# A minibinder on the loops of a plant glutathione peroxidase

The surface this binder covers is made almost entirely of loops, where exposed backbone and polar groups lie among aromatic and aliphatic side chains. It belongs to a glutathione peroxidase from a flowering plant.

Target sequence: MGTIYARAATEKTIYDFSVKDIDGKDVPLSTFKGKVLLIVNVASRCGLTTSNYTELSHVYEKYKNQGLEILAFPCNQFGAQEPGSNPEIKQFACTRFKAEFPIFDKVDVNGPNTAPVYQFLKSSAGGFLGDLVKWNFEKFLVDKNGKVVERYPPTTSPFQIEKDIQKLLAA

Starting binder, 67 residues: DDDDEDAELFAEAAATGDIDALEAIFVRLMERLERRLRKSGFTKEEAKRIFQIFTEAMDEFIAEMQQ

Predicted structure:
């Protein structure tokens, strides 16, 4: 039983997962190796939408060239507030908020059809009721090694996360 | 005390159709419920189910307000 087999059996990172981009193409998350990742489930018709998209765009502009990536996953499971097709979601984010960060295919984050990446995120940053994403705009922070280091409720704005992003970028 | 104020604000927001205000109140209520469940003596499984019942009800309410 070699060290490599033991490590593979007991260590997962976000790089072990693939997601579909907004056009339905597979994207291995290992393409983001070495970057700090902020992962957010989003909706276009939520009361939190304008503030979150505005602040996410601002944080992305400030830190993208320092190694931050923001991965946005549309999700219709909270108030049915992301009912649109992928083209409609992309158009909304790009035209209303000038979102330059990647937006992926719509996913489930809770229930029997939870996307594998969200199963990983929730199990990695657990705690009380950690099996549940709570509402739109919950955030997960991932370090440069693909490890989930923090999870933020919807009430924590992107600007409130900025200090944690800076810390990880400097590491 | 905070529950009484949020109930009044919720009724006002519902009467006027202010989805943004409803969601602000809803998110605060979720956080309060989670804190109370953590201290309740319920198991994690029981607390999860209670929390889901609350959020499913609010989910349906908000979705209907948008139709």

The binder's second and third helices face the target. Every structure and every change in binding here is computed, not measured. Each mutant is compared with the parent, the best design so far, which stays in place unless a mutant surpasses it.

## Across the two helices

Q: What happens with leucine in place of the binder's Glu31, in helix 2, and glycine in place of Ile62, in helix 3?

A: Predicted affinity decreases sharply. In the parent, Glu31 hydrogen-bonds to target Thr155 and Ile62 rests on target Trp135. Leucine cannot make that bond and glycine has no side chain to pack, but the mutant cannot be docked reliably, and neither replacement can be singled out.

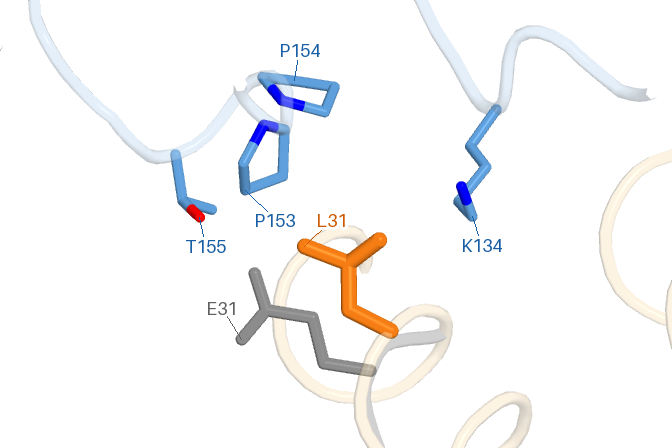
Leucine in place of Glu31 near target Pro153 and Thr155, with the old side chain gray, the new one orange and target residues blue. Each close-up shows one of several predicted models, with close polar atoms joined by dashes; the text follows the consensus of the predictions, so the two can differ.

Q: Does aspartate in place of Glu23, in helix 2, make a difference?

A: Yes, predicted binding is reduced. Glutamate lies against target Cys46 and hydrogen-bonds to Gln81, Trp135 and the Gly47 backbone. Aspartate keeps the charge but loses the Trp135 bond, perhaps because it is shorter.

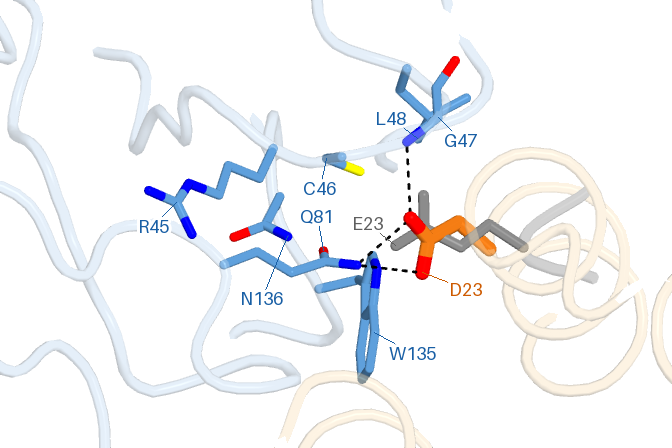
Aspartate in place of Glu23, with target Cys46, Gly47, Gln81 and Trp135.

Q: What about arginine in place of Lys48, in helix 3?

A: The calculation disfavors it. The lysine packs against target Leu132 and forms a salt bridge with Asp131. Arginine is also positive, but with no dependable model of this complex, the cause stays open.

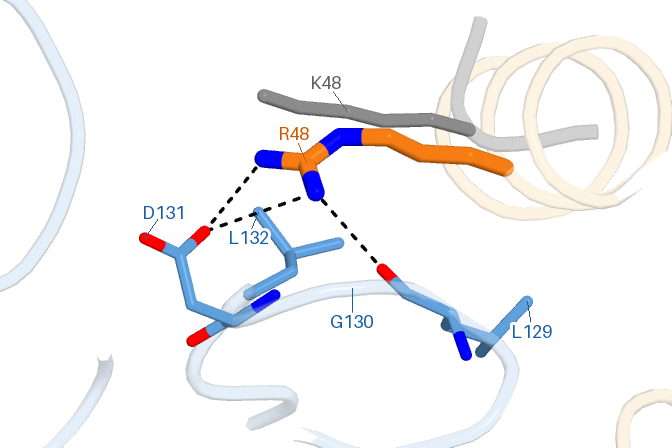
Arginine in place of Lys48, near target Asp131 and Leu132.

Q: Can the binder take lysine in place of Glu31 together with glutamate in place of Lys44?

A: This mutant is predicted to bind more weakly. Charge is reversed both at the partner of target Thr155 and at a helix 3 residue lying on target Phe128. The binder's placement becomes uncertain, and either reversal could be responsible.

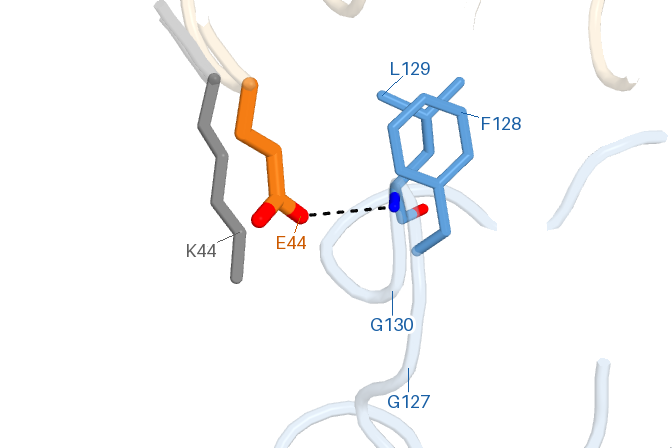
Glutamate in place of Lys44, near target Gly127 and Phe128.

Q: How does tyrosine in place of Val27, in helix 2, fare?

A: It is predicted to impair binding. Valine sits against target Trp135, and a large ring may not fit there, though no trustworthy arrangement emerges to confirm this.

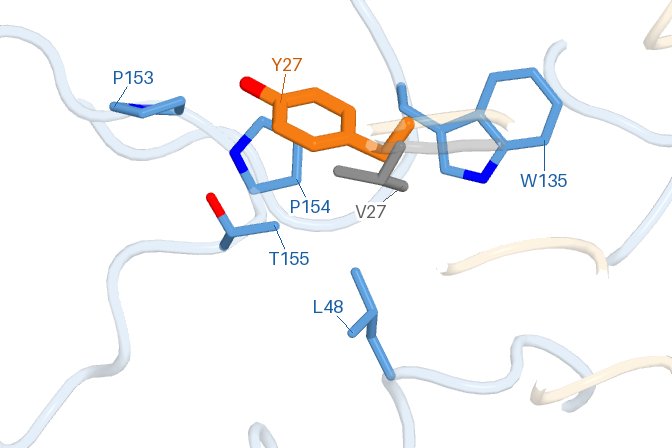
Tyrosine in place of Val27, near target Leu48, Trp135 and Pro154.

Q: What if arginine in place of Lys48 comes with serine in place of Ala63, also in helix 3?

A: Predicted affinity decreases. Arginine keeps the salt bridge to target Asp131 and bonds to the Leu129 backbone, but leaves Leu132. Serine turns alanine's packing on target Gly79 into a backbone hydrogen bond. New hydrogen bonds, then, do not guarantee a better prediction.

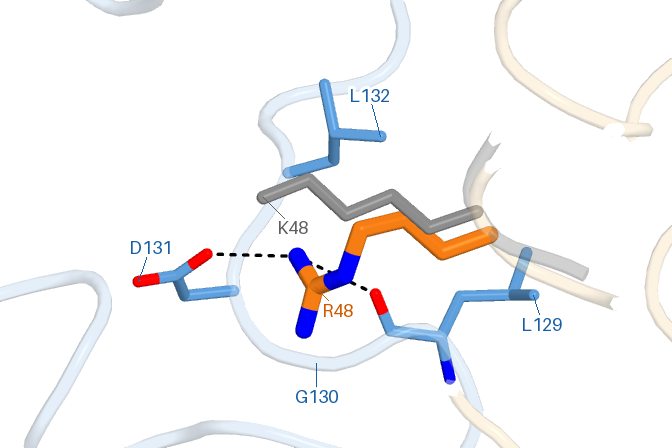
Arginine in place of Lys48, beside target Leu129, Asp131 and Leu132.

Q: What comes of leucine in place of Glu23, plus leucine in place of Thr55 in helix 3?

A: The pair is disfavored by the calculation. Leu55 packs against target Trp135, which threonine only grazes, but Leu23 holds no lasting contact, and binder Lys44 leaves target Phe128. Losing the glutamate's hydrogen bonds is a plausible cause, though this mutant does not isolate it.

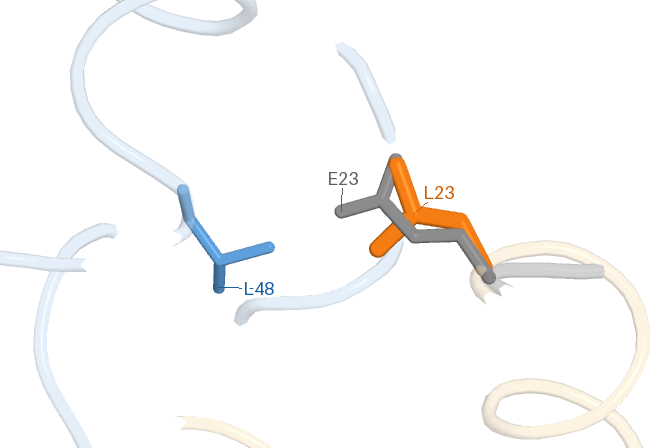
Leucine in place of Glu23 near target Leu48, with the old binder laid onto the new pose.

## Around the target's Phe128

Q: Is there room for tryptophan in place of Leu37, in helix 2?

A: Apparently so, as predicted binding is essentially unchanged. Either side chain lies on target Phe128. At target Trp135, binder Thr55 gains contact while Met30 and Asp59 lose it. The parent keeps its leucine.

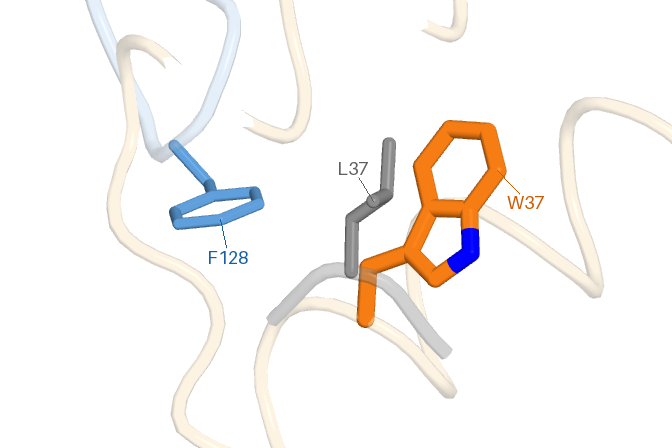
Tryptophan in place of Leu37, beside target Phe128.

Q: And for methionine in place of Ala47, in helix 3?

A: Predicted binding is greatly reduced. Alanine's methyl group already touches target Phe128, so a longer chain may crowd the ring. That is an inference, since this mutant has no convincing bound structure.

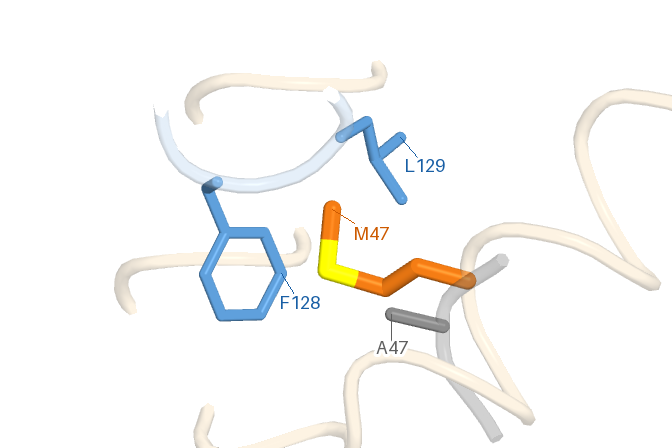
Methionine in place of Ala47, near target Phe128 and Leu129.

## Either side of the target's Trp135

Q: What follows from serine in place of Asp59, in helix 3?

A: Predicted binding is improved, and this mutant becomes the parent. Like aspartate, serine hydrogen-bonds to the backbone of target Gly79 and touches Trp135. The contacts do not explain the gain, but a small neutral group may be easier to bury than a charge.

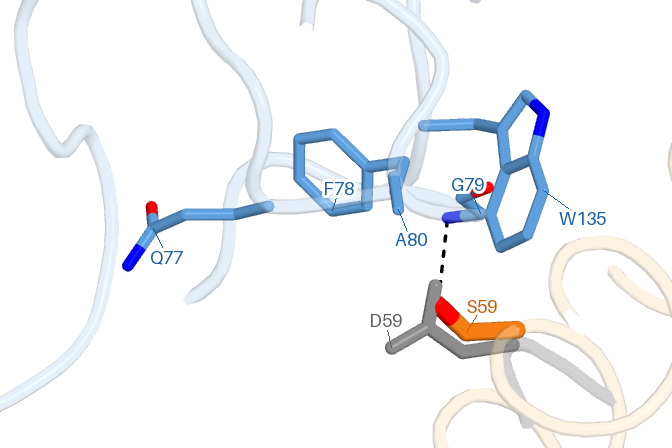
Serine in place of Asp59, with target Gly79 and Trp135.

Q: How does the new parent respond to glutamine in place of Met30, in helix 2?

A: Predicted affinity stays about level, so methionine remains. Its packing on target Trp135 gives way to a hydrogen bond with the Lys134 backbone, while binder Thr55 meets Trp135 and Ile62 leaves it. These exchanges may cancel.

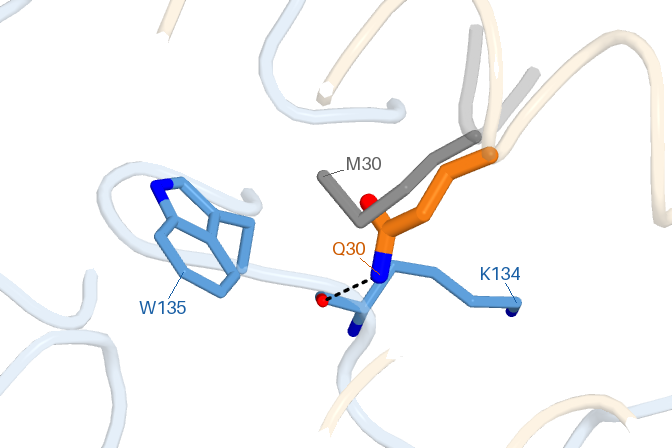
Glutamine in place of Met30, with target Lys134 and Trp135.

## The target loop from Gly127 to Lys134

Q: What does valine in place of Phe51, in helix 3, do?

A: The mutant is predicted to bind far more weakly. The parent's ring lies against target Leu129 and Lys134. Valine probably leaves that space underfilled, although the complex is too uncertain to show it.

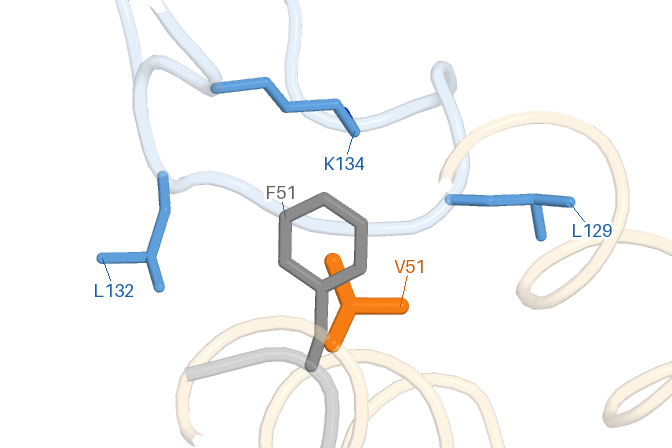
Valine in place of Phe51, near target Leu129, Leu132 and Lys134.

Q: Does arginine in place of Lys44 matter?

A: Predicted binding is much the same, and lysine stays. In this parent, either long, positive side chain can lie along target Phe128 and hydrogen-bond to the Gly127 backbone.

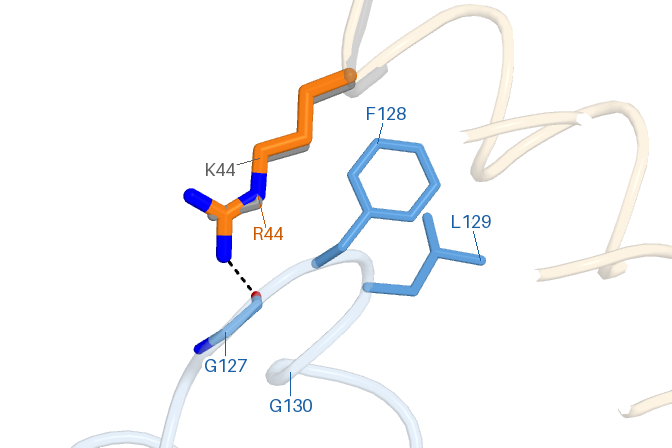
Arginine in place of Lys44, beside target Gly127 and Phe128.

Q: What about glutamate in place of Lys48?

A: The calculation shows no real preference, and the parent stands. The salt bridge goes, leaving like charges close together, but glutamate bonds to the backbone of target Gly130 and Asp131 and packs on Leu129 and Leu132. Other contacts shift too, with binder Ser59 reaching target Phe78 and Val27 leaving Trp135. The salt bridge therefore looks replaceable.

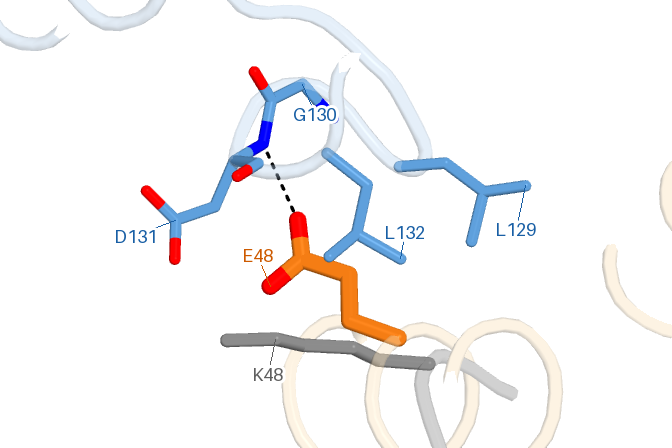
Glutamate in place of Lys48, with target Gly130, Asp131 and Leu132.

## Toward the target's Cys46 and Gly79 loops

Q: Can valine serve in place of Glu23?

A: Predicted affinity decreases. Valine still touches target Trp135 but cannot form glutamate's hydrogen bonds to it, Gly47 or Gln81. Binder Glu34 and Leu37 also lose target Phe128, suggesting that position 23 helps seat the whole helix.

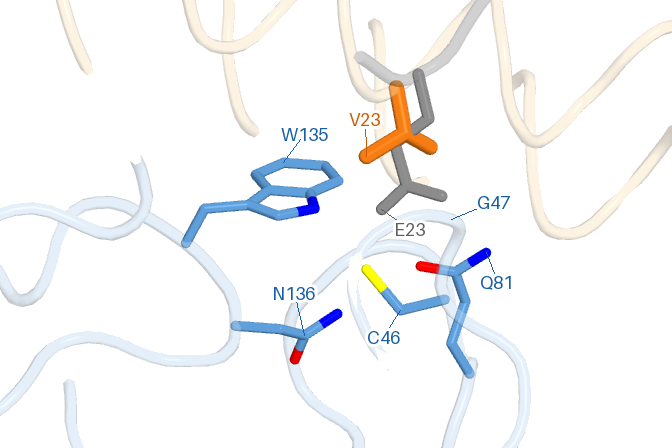
Valine in place of Glu23, with target Gly47, Gln81 and Trp135.

Q: How does isoleucine in place of Ser59 fare?

A: It is strongly disfavored by the calculation, and no reliable complex results. Serine and aspartate can each bond to the backbone of target Gly79. Isoleucine cannot, and its branched bulk may also crowd the site.

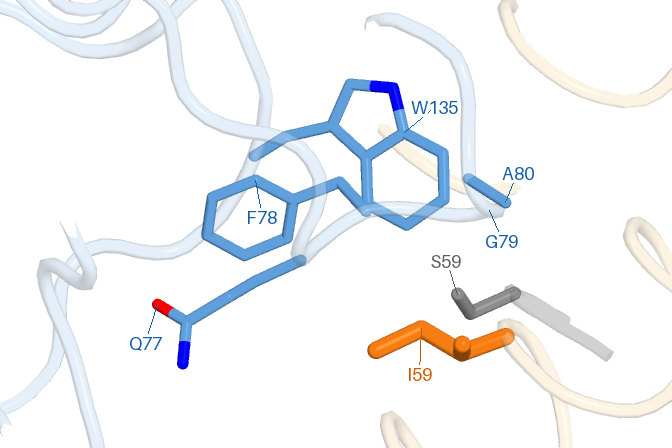
Isoleucine in place of Ser59, near target Gly79 and Trp135.

## Within helix 2

Q: What is the effect of methionine in place of Phe26?

A: It is predicted to improve binding and is carried into the parent. Neither residue keeps contact with the target, so the effect is presumably indirect, perhaps through how the helices settle. Binder Glu31 gains a bond to the target's Thr155 backbone and Gln66 one to Gln81, while some packing on target Trp135 and Leu129 is lost.

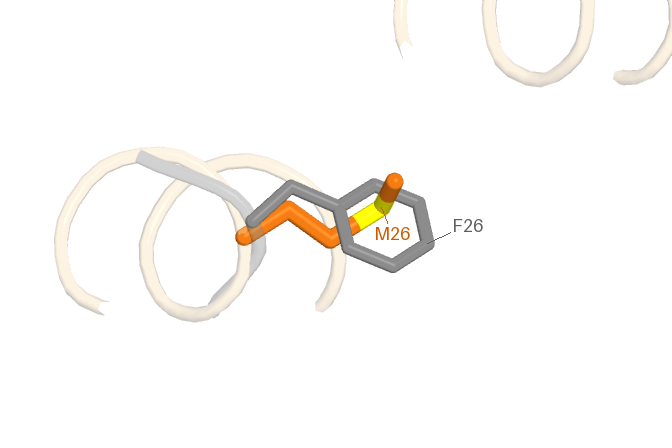
Methionine in place of Phe26, with no target residue close enough to be drawn.

## Facing the target's Arg45 to Gly47 and Gly79 to Gln81

Q: What happens with isoleucine in place of Ala63 and arginine in place of Gln66, near the tip of helix 3?

A: The mutant is predicted to bind more tightly and becomes the parent. Isoleucine packs against target Gly79 and Ala80, which alanine only brushes in the previous parent. Arginine keeps glutamine's bond to the target's Arg45 backbone but drops the one to Gln81, and binder Ile62 returns to target Trp135. Fuller packing may help, but the credit belongs to the pair.

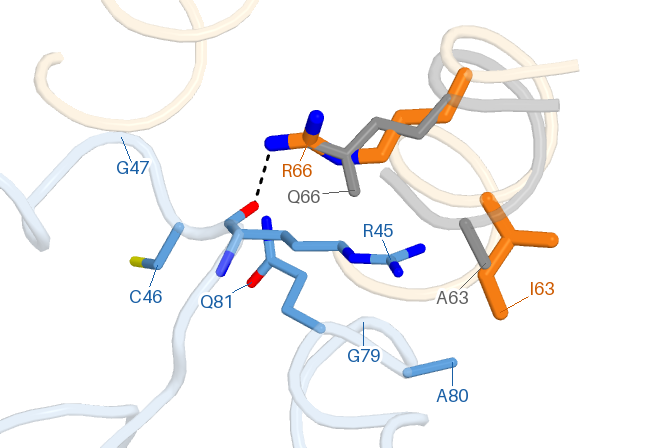
Isoleucine in place of Ala63 and arginine in place of Gln66, with target Arg45, Gly79, Ala80 and Gln81.

Q: In this parent, how does aspartate in place of Glu23 do?

A: Predicted binding is reduced. This time aspartate keeps all of glutamate's partners, including target Trp135, so local contacts do not explain the loss. The shorter chain may pull the helix over, since binder Met30, Glu31 and Glu34 lose contacts with target Lys134, the Thr155 backbone and Phe128, respectively, while others form.

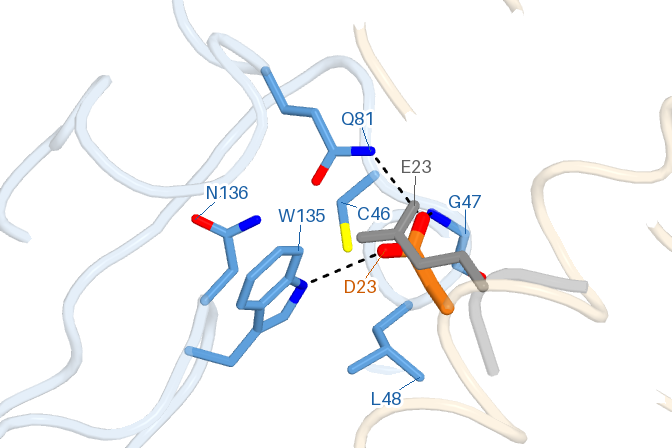
Aspartate in place of Glu23, with target Cys46, Gly47, Gln81 and Trp135.

## The whole interface

The best design carries Met26, Ser59, Ile63 and Arg66. Its interface is modelled with confidence, and it is predicted to bind far more tightly than the start.

Final binder: DDDDEDAELFAEAAATGDIDALEAIMVRLMERLERRLRKSGFTKEEAKRIFQIFTEAMSEFIIEMRQ

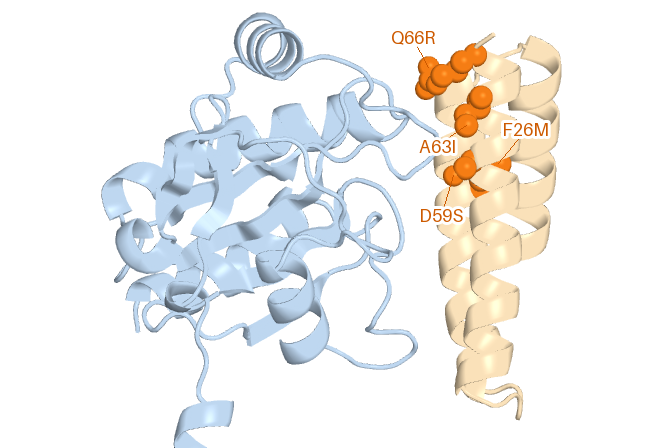
The final complex, with the target pale blue, the binder pale orange and side chains that differ from the start as orange spheres.

The predictions favor glutamate at binder position 23, bonding to target Gly47, Gln81 and Trp135, and a small, neutral, polar side chain at 59 for the Gly79 backbone. Around target Trp135, they favor keeping a compact Val27, with Ile62 alongside. Along the target's Phe128 loop, they favor a tiny residue at binder position 47 and a large hydrophobic ring at 51.

Binder Met26 appears to help indirectly, and Ile63 and Arg66 are favored together. Glu31 meets target Thr155, though it is never tested alone. Positions 30, 37, 44 and 48 each tolerate an alternative without predicted gain.

The calculation argues against shortening Glu23 or making it hydrophobic, adding hydrophobic or aromatic bulk at 27, 47 or 59, shrinking Phe51, and placing arginine at 48.